# Substitutions in an antibody Fv modelled against a human Arf-GAP domain

Target, the Arf-GAP domain of human Arf-GAP with coiled-coil, ANK repeat and PH domain-containing protein 2: ESALQRVQCIPGNASCCDCGLADPRWASINLGITLCIECSGIHRSLGVHFSKVRSLTLDTWEPELLKLMCELGNDVINRVYEANVEKMGIKKPQPGQRQEKEAYIRAKYVERKFVDKYSISL

Starting Fv: VH: QVQLVQSGAEVKKPGASVKVSCKAFGYTFTNHDIHWVRQAPGQGLEWVGWIFPVIGETNYAQKFQGRVTMTRDTSISTAYMELSRLRSDDTAVYYCAREVILQAALDIWGQGTMVTVSS VL: DIQMTQSPSSVSASVGDRVTIACRASESVLLYLNWYQQRPGKAPQLLIYAADTLQSGVPSRFSGSGSGTDFTLTINSLQPEDFATYYCQQFLKLPLTFGGGTKLEIK

The two are predicted to dock like this:
């Protein structure tokens, strides 16, 4: 069973963590999330200490890395990073909205504007 | 419970190399960056670099580029820092420390390894 | 590189006093500012991360504030175990950089 198949079957991982595009083929291996190609490119611009991007189809995946992805996942991570998105009335960007995605992803992971301060211990 | 345990003190001559180990306990070693930070006697803290153990990816402070090598052995949950071409001003306590990404901080530190470089 | 400047470099205080330590970054570090305590002969310990969030197990007499370039660590009602050196540290950009430290001594 391929890394792509194993990782995408984790709850929430069948669509991009940030924009919802189906069939994400990239991952951030320190965040434990799946990403579409465009959002993965934006993640690369954040800096490697914020997001370590890898391809689910082109890179080698060791068992320990796959285990990490199984312990996390989009649903788990978004309970922290998107905890306040609905409360704040923020609209998630849609596929194809590059500029909106860039602003959203920076606000989400670098500025941490949507994090619930009391739940960041995940 | 969660801890980092480092190898013992080293005395080296100028020009030699030193390799310090940092063994992790009580958490999944591969999932977190390990940073190395040093402190010369009576001085402040200086970042040396980090390693992400699952894939061995590293990033070094410019000052140490070309002299430092960070590695790991995931089978024994151990990170290593090797510093070559030692000088007297490399005399310091060398710490390893764990980063937790959601905190963006170094939350668990090893006890430190004193490296003394003298002729 | 982002330079971190702490003041004062040392402070003498008594048990029960309130102490405030300042940290200034040469450019904005957003909320990526941490505080560490280092007792003599010991490794640093994380006190506060994200400018104002207490690490688990840290007493509530410690607090942090600030954002951007100006940050403050406050210790209310000093205890004997608080006499140590305190370092701020930015985590926004590599290389990670620390302040020069503030040594807190008993009066």
């Amino acid at each position: 069973e391929s890394a792509l198949q194993r990782v995408q079957c984790i709850p929430g991982n069948a669509s991009c963590c940030d924009c919802g595009l189906a069939d994400p083929r990239w991952a951030s291996i320190n965040l434990g999330i799946t990403l579409c190609i465009e959002c993965s490119g934006i993640h690369r611009s954040l800096g490697v200490h914020f997001s370590k991007v890898r391809s689910l189809t082109l890179d080698t995946w060791e068992p320990e890395l796959l285990k990490l992805m199984c312990e996390l996942g989009n649903d788990v991570i978004n309970r922290v990073y998107e905890a306040n998105v609905e409360k704040m009335g923020i609209k998630k960007p849609q596929p194809g909205q590059r500029q909106e995605k860039e602003a959203y992803i920076r606000a989400k992971y670098v500025e941490r504007k949507f994090v619930d301060k009391y739940s960041i211990s995940l | 419970q969660v801890q980092l345990v480092q190898s013992g003190a080293e005395v080296k001559k100028p020009g030699a190399s030193v390799k310090v180990s940092c063994k992790a306990f009580g958490y999944t070693f591969t999932n977190h960056d390990i940073h190395w930070v040093r402190q010369a006697p009576g001085q402040g803290l200086e970042w040396v670099g980090w390693i992400f153990p699952v894939i061995g990816e590293t990033n070094y402070a410019q000052k140490f580029q070309g002299r430092v090598t960070m590695t790991r052995d995931t089978s024994i949950s151990t990170a290593y820092m090797e510093l070559s071409r030692l000088r007297s001003d490399d005399t310091a306590v060398y710490y390893c420390a764990r980063e937790v990404i959601l905190q963006a901080a170094l939350d668990i530190w090893g006890q430190g390894t004193m490296v003394t470089v003298s002729s | 590189d982002i330079q971190m400047t702490q003041s004062p470099s040392s402070v003498s205080a008594s048990v029960g006093d309130r102490v405030t330590i300042a940290c200034r970054a040469s450019e904005s570090v957003l909320l990526y500012l941490n505080w560490y305590q280092q007792r003599p002969g010991k490794a640093p310990q994380l006190l506060i991360y994200a400018a104002d969030t207490l690490q688990s197990g840290v007493p509530s007499r410690f607090s942090g504030s600030g954002s951007g370039t100006d940050f403050t660590l406050t210790i209310n009602s000093l205890q004997p175990e608080d006499f140590a050196t305190y370092y701020c540290q930015q985590f926004l950009k590599l290389p990670l950089t620390f302040g020069g430290g503030t040594k807190l001594e008993i009066k």

Every structure and every effect on binding described here was computed rather than measured. Antibody residues are marked HC (heavy chain) or LC (light chain) and numbered sequentially along each chain.

In the starting model, HC CDR1 and CDR2 faced a helical target surface formed by Glu64, Leu65, Leu68 and Glu71, and also reached Ile29, Asn30, Lys52 and Arg54. HC CDR3 lay against target Leu31, Tyr81 and Leu122, with backbone hydrogen bonds to Arg112. The LC covered target loop residues His49 and Phe50 and the stretch from Tyr109 to Arg112.

Each variant was compared with its parent, the best design up to that point. Substitutions were carried forward only where stated.

## 1. HC Asn31Phe

HC asparagine 31 was changed to phenylalanine. This CDR1 asparagine had rested against target Leu68 and hydrogen-bonded to Glu71.

The substitution was computed to be favorable, and the variant became the parent. The ring gave up the hydrogen bond and lay across both target residues, while HC Thr30 gained a hydrogen bond to target Glu64. Broader coverage of this partly nonpolar helical surface probably outweighed the lost bond.

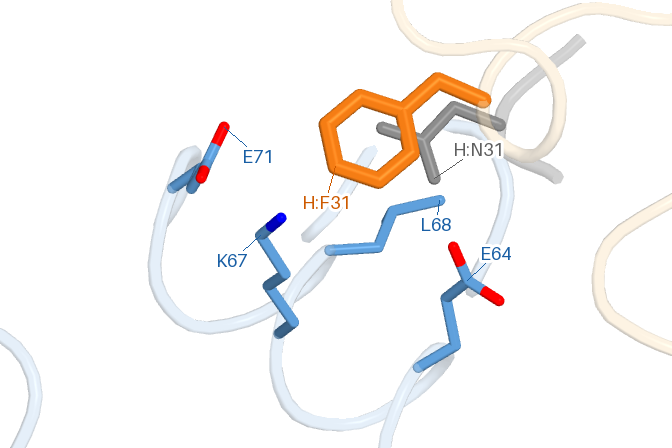
HC Asn31Phe beside target Glu64, Lys67, Leu68 and Glu71, with the old side chain gray, the new one orange and target residues blue. In every panel, a dashed line is a polar contact in that particular model; the text goes by what most predictions agree on, which may be fewer bonds.

## 2. HC Ile101Phe

In CDR3, HC isoleucine 101 was changed to phenylalanine. The isoleucine had touched target Asn30 and Leu31, and its backbone had hydrogen-bonded to Arg112.

By the score, the variant was level with the parent. The phenylalanine traded those contacts for target Leu72 and Leu122, and HC Gln103 gained a hydrogen bond to the backbone of target Ile120. The gains and losses apparently cancelled.

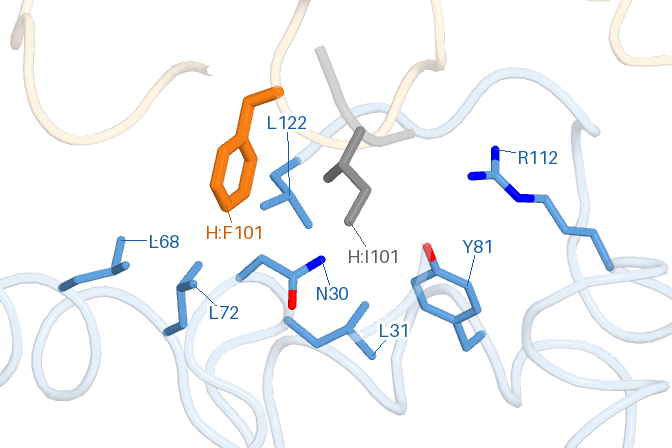
HC Ile101Phe with target Asn30, Leu31, Leu72, Arg112 and Leu122.

## 3. HC Ile55Arg and LC Leu30Gln

This variant changed HC isoleucine 55 to arginine and LC leucine 30 to glutamine. The CDR2 isoleucine had sat against target Ile29, while the CDR1 leucine had grazed Val110 and Glu111.

The pair was computed to be strongly unfavorable. The Fv could not be placed reliably on the target, so no new contacts could be read. Putting polar groups opposite nonpolar target residues may have been costly, but the two effects could not be separated.

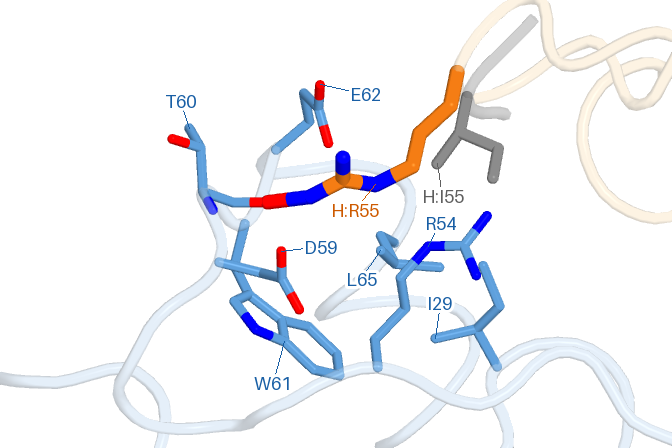
HC Ile55Arg with target Ile29, Arg54, Glu62 and Leu65.

## 4. LC Leu30Tyr and LC Leu94Ser

LC leucine 30 was changed to tyrosine, and LC leucine 94 to serine. The first had lightly brushed target Val110 and Glu111; the second, in CDR3, had leaned on His49.

The variant was inferior by the score. The tyrosine settled against target Val110 and Glu111, but the serine made no lasting contact. Loss of nonpolar cover over target His49 was a plausible cause, although a penalty from the bulkier tyrosine could not be excluded.

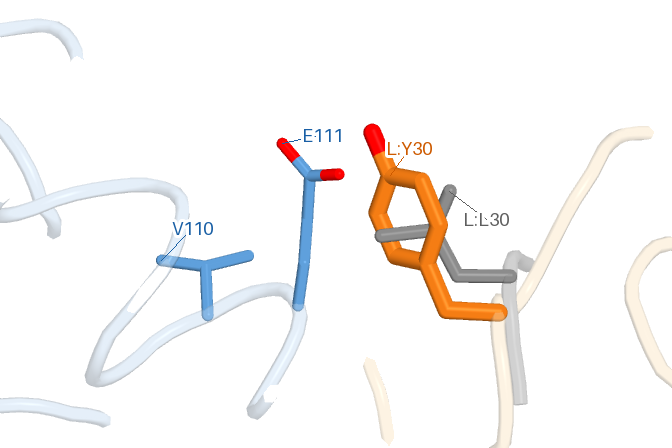
LC Leu30Tyr beside target Val110 and Glu111.

## 5. HC Phe31His

HC phenylalanine 31, which lay across target Leu68 and Glu71, was changed to histidine.

The substitution was computed to be neutral. Histidine kept the contact with target Leu68 and restored a hydrogen bond to Glu71. Asparagine had made the same contacts yet ranked below phenylalanine, suggesting that a flat ring mattered more here than the hydrogen bond.

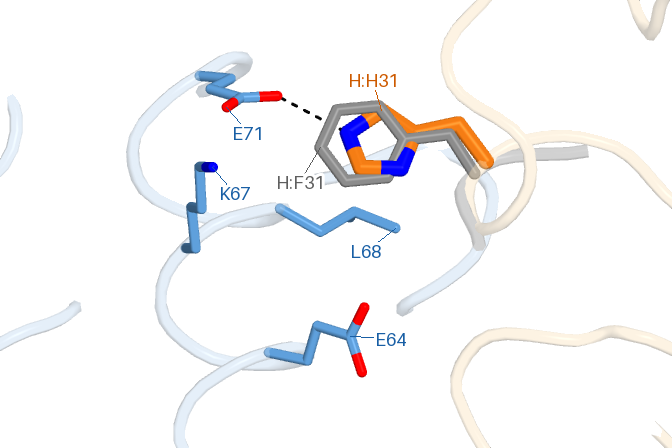
HC Phe31His with target Glu64, Lys67, Leu68 and Glu71.

## 6. HC Val54Leu and HC Ile55Met

Two CDR2 neighbors were changed, HC valine 54 to leucine and HC isoleucine 55 to methionine. The valine had contacted target Glu64 and Leu65, and the isoleucine Ile29.

This variant was far inferior by the score, and its model gave no trustworthy arrangement of the complex. Both replacements were hydrophobic, so shape may have been the problem: two compact, beta-branched residues had given way to longer, more flexible ones.

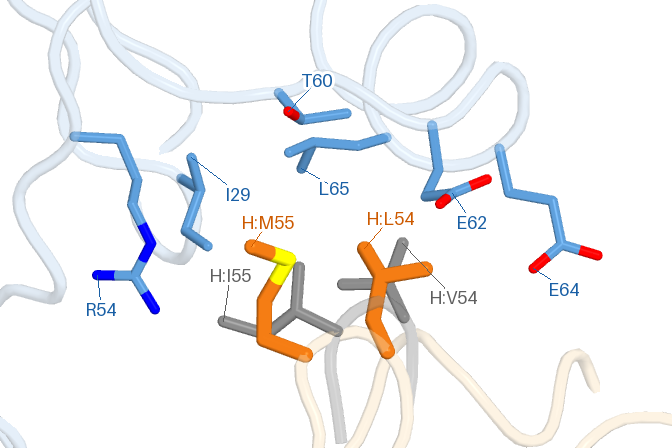
HC Val54Leu and Ile55Met with target Ile29, Arg54, Glu64 and Leu65.

## 7. HC Ile55Glu and HC Leu102Val

HC isoleucine 55, next to target Ile29, was changed to glutamate, and HC leucine 102 to valine. The CDR3 leucine had nestled among target Val80, Tyr81, Ile120 and Leu122, its backbone bonded to Arg112.

Together the substitutions were computed to be unfavorable. The glutamate still touched target Ile29 and formed a salt bridge with Arg54. The shorter valine kept the backbone bond but no longer reached target Val80 or Ile120. Thinner hydrophobic contact, or the cost of holding a charge beside Ile29, may have outweighed the new bridge.

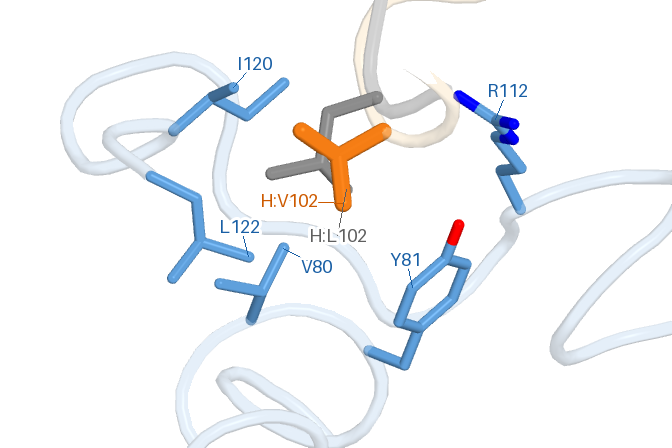
HC Leu102Val with target Val80, Tyr81, Arg112, Ile120 and Leu122.

## 8. HC Glu99Tyr and LC Phe91Asp

HC glutamate 99 was changed to tyrosine, and LC phenylalanine 91 to aspartate. Each sat in its chain's CDR3 and had made only marginal contact with target His49.

The variant was far superior by the score and became the parent. The tyrosine lay against target His49, while the aspartate hydrogen-bonded to it through both backbone and side chain. Histidine is both aromatic and polar, so a ring and a carboxylate in these positions probably suited it well. Neither substitution was tested alone, so the gain belonged to the pair.

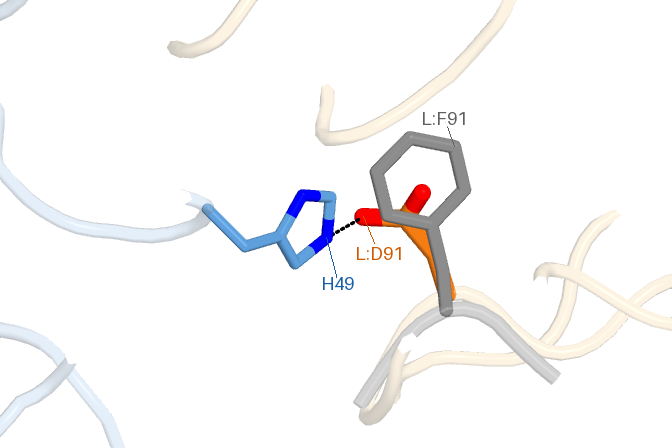
LC Phe91Asp beside target His49.

## 9. HC Val54Ile

HC valine 54, in contact with target Glu64 and Leu65, was changed to isoleucine.

The computed effect was negligible. Isoleucine kept both contacts and reached target Leu68, but the salt bridge from HC Glu57 to target Arg54 was lost. The position seemed to have room for a slightly larger beta-branched residue without benefiting from it.

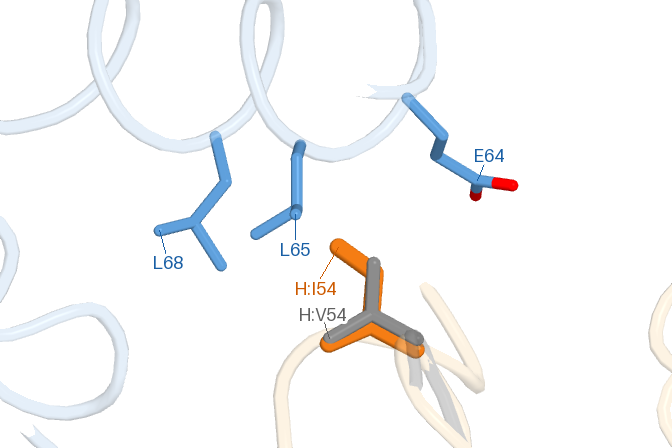
HC Val54Ile with target Glu64, Leu65 and Leu68.

## 10. HC Phe31Tyr and HC Ile101Phe

This variant changed HC phenylalanine 31 to tyrosine and HC isoleucine 101 to phenylalanine. In the parent, the former covered target Lys67, Leu68 and Glu71; the latter touched Leu31 and made a backbone hydrogen bond to Arg112.

The score placed the variant about even with the parent. The tyrosine retained target Leu68 and Glu71, again consistent with a preference for a ring. The new phenylalanine kept the isoleucine's contacts and added target Phe50, perhaps offset by contacts lost elsewhere with Asn30 and Leu122.

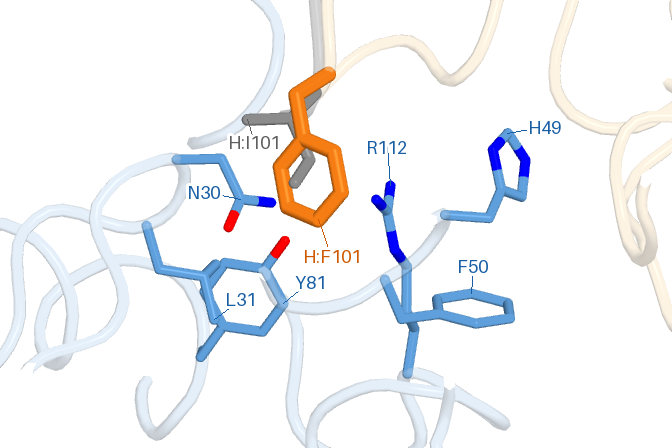
HC Ile101Phe with target Leu31, His49, Phe50 and Arg112.

## 11. HC Leu102Phe and LC Asp91Leu

HC leucine 102 was changed to phenylalanine, and LC aspartate 91 to leucine. The original leucine had contacted target Tyr81, Leu122 and Arg112, and the aspartate had hydrogen-bonded to His49.

The combination was computed to be highly unfavorable. The phenylalanine kept the old contacts and added target Ile77. LC Leu91 held only the backbone bond to target His49, and HC Tyr99 stopped lying against that histidine, bonding to its backbone instead. Disruption around His49 seemed the likelier cause, though crowding by the phenylalanine remained possible.

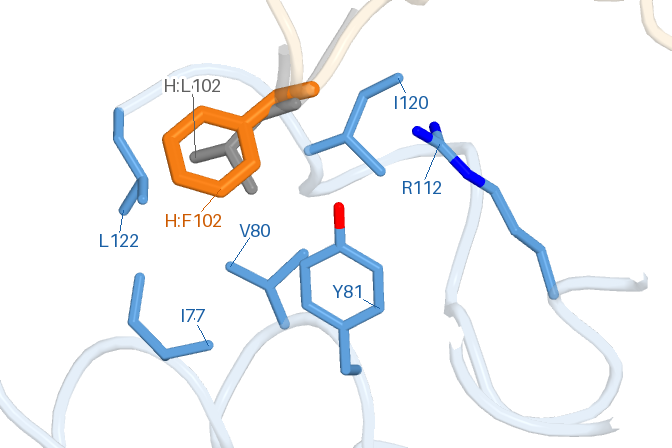
HC Leu102Phe with target Ile77, Tyr81, Arg112 and Leu122.

## 12. LC Leu30Ile

LC leucine 30, which in this parent rested on target Val110 and Glu111, was changed to isoleucine.

Variant and parent were comparable by the score. Isoleucine met the same target residues, although nearby LC Tyr32 lost its hydrogen bond to target Arg112. Either aliphatic isomer appeared adequate for covering Val110.

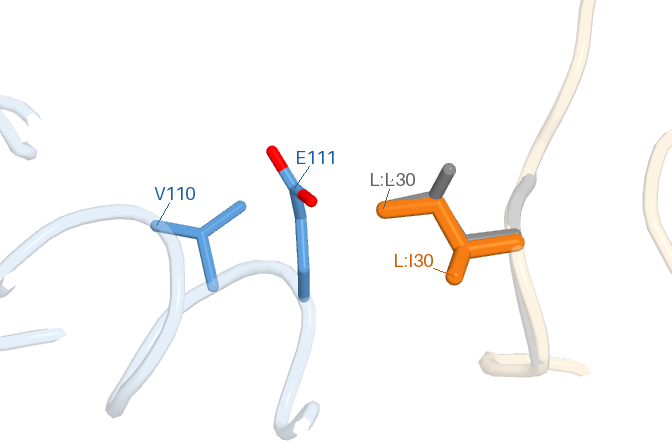
LC Leu30Ile beside target Val110 and Glu111.

## 13. LC Asp52Ser

In CDR2, LC aspartate 52 was changed to serine. The aspartate had formed a salt bridge with target Lys117.

This was computed to make little difference, even though serine had no persistent target contact. The bridge probably contributed little, as often happens when both charges can instead be solvated by water.

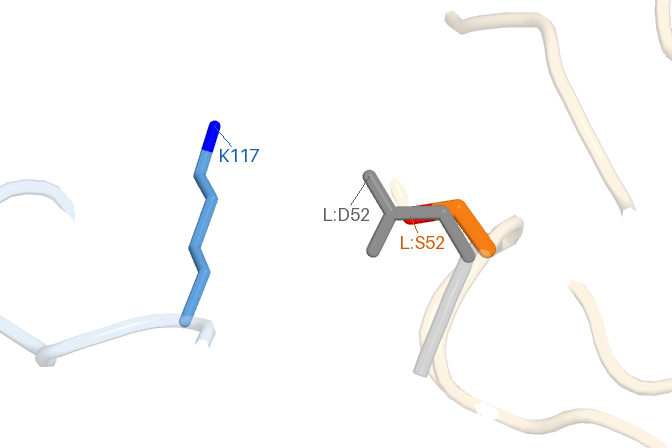
LC Asp52Ser near target Lys117.

## 14. HC Phe52Tyr

HC phenylalanine 52 was changed to tyrosine. This CDR2 ring had lain against target Ile29, Asn30 and Lys52.

The variant was neither superior nor inferior by the score. Tyrosine preserved those contacts and added a hydrogen bond to the backbone of target Ile29. The bond may only have repaid the cost of removing water from the hydroxyl.

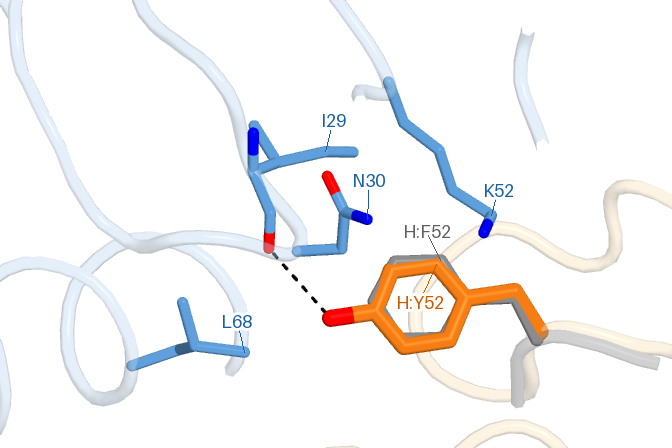
HC Phe52Tyr with target Ile29, Asn30, Lys52 and Leu68.

## 15. HC Thr30Arg

HC threonine 30 was changed to arginine. In the parent, this CDR1 residue only skimmed target Glu64 and Leu68.

The variant was probably inferior by the score. Arginine lay along target Glu64 and formed a salt bridge with Glu71, while LC Tyr32 lost its packing against target Arg112. These contacts did not clearly explain the result.

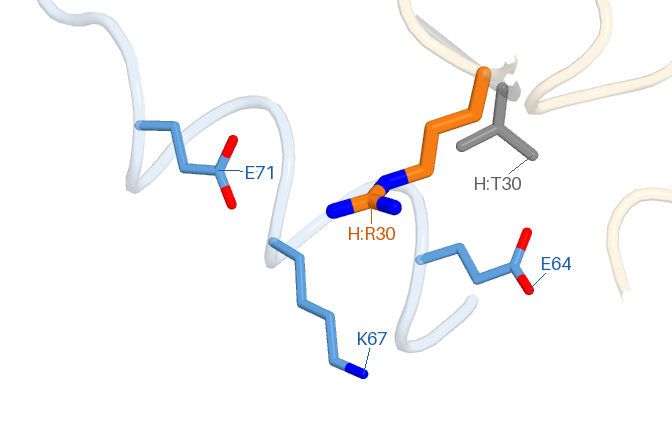
HC Thr30Arg with target Glu64, Lys67 and Glu71.

## 16. HC Phe52Leu

HC phenylalanine 52, still against target Ile29, Asn30 and Lys52, was changed to leucine.

The substitution was computed to be roughly neutral. Leucine kept target Ile29 and Lys52, and HC Ile101 picked up the contact with Asn30. Taken with the tyrosine variant, this suggested that nonpolar bulk was sufficient here, aromatic or not.

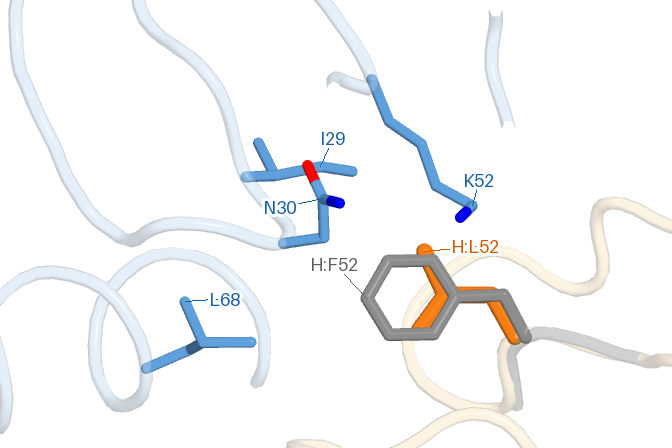
HC Phe52Leu with target Ile29, Asn30, Lys52 and Leu68.

## 17. HC Asp33Glu

In CDR1, HC aspartate 33 was changed to glutamate. The aspartate had formed a salt bridge with target Lys52.

The substitution was computed to be favorable and was kept. The bridge persisted, and HC Ile55, Ile101 and Leu102 gained contacts with target Leu65, Asn30 and Ile120, respectively, while HC Trp50 lost Val48. The longer side chain may have held the charge pair while letting neighboring loops settle.

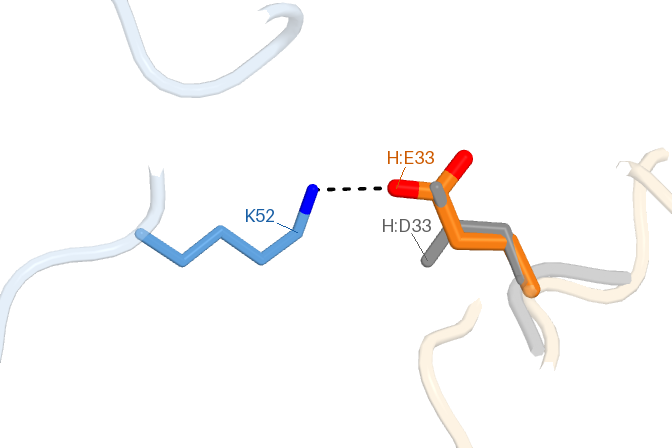
HC Asp33Glu beside target Lys52.

## The resulting design and the target's preferences

Variant 17 was the best overall: VH: QVQLVQSGAEVKKPGASVKVSCKAFGYTFTFHEIHWVRQAPGQGLEWVGWIFPVIGETNYAQKFQGRVTMTRDTSISTAYMELSRLRSDDTAVYYCARYVILQAALDIWGQGTMVTVSS VL: DIQMTQSPSSVSASVGDRVTIACRASESVLLYLNWYQQRPGKAPQLLIYAADTLQSGVPSRFSGSGSGTDFTLTINSLQPEDFATYYCQQDLKLPLTFGGGTKLEIK

It carried HC Phe31, HC Glu33, HC Tyr99 and LC Asp91. It was far superior to the starting Fv by the score, and its interface was predicted with confidence.

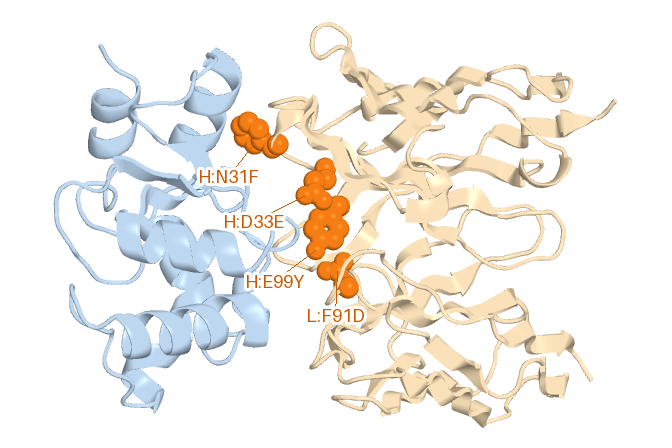
The whole final complex, with the target pale blue, the Fv pale orange and side chains that differ from the start as orange spheres.

The predictions favored close engagement of target His49, with tyrosine at HC 99, aspartate at LC 91 and leucine retained at LC 94. They also favored a ring at HC 31 over target Leu68, and glutamate rather than aspartate at HC 33 opposite target Lys52.

Around these, the favored designs kept hydrophobic residues: beta-branched ones at HC 54 and 55 against target Leu65 and Ile29, and leucine at HC 102 against Tyr81. Target Arg112 was held by the backbone of HC 101 and 102 and by LC Tyr32, which was never varied. HC 52, HC 101 and LC 30 accepted other largely nonpolar residues, and the charge at LC 52 appeared dispensable.

The predictions argued against removing the side-chain contacts with target His49, placing a charge at HC 55, lengthening HC 54 and 55 together, or resizing HC 102, although each of these cautions rested on paired substitutions. Arginine at HC 30 was probably also best avoided. An extra salt bridge or hydrogen bond was no guarantee of stronger predicted binding.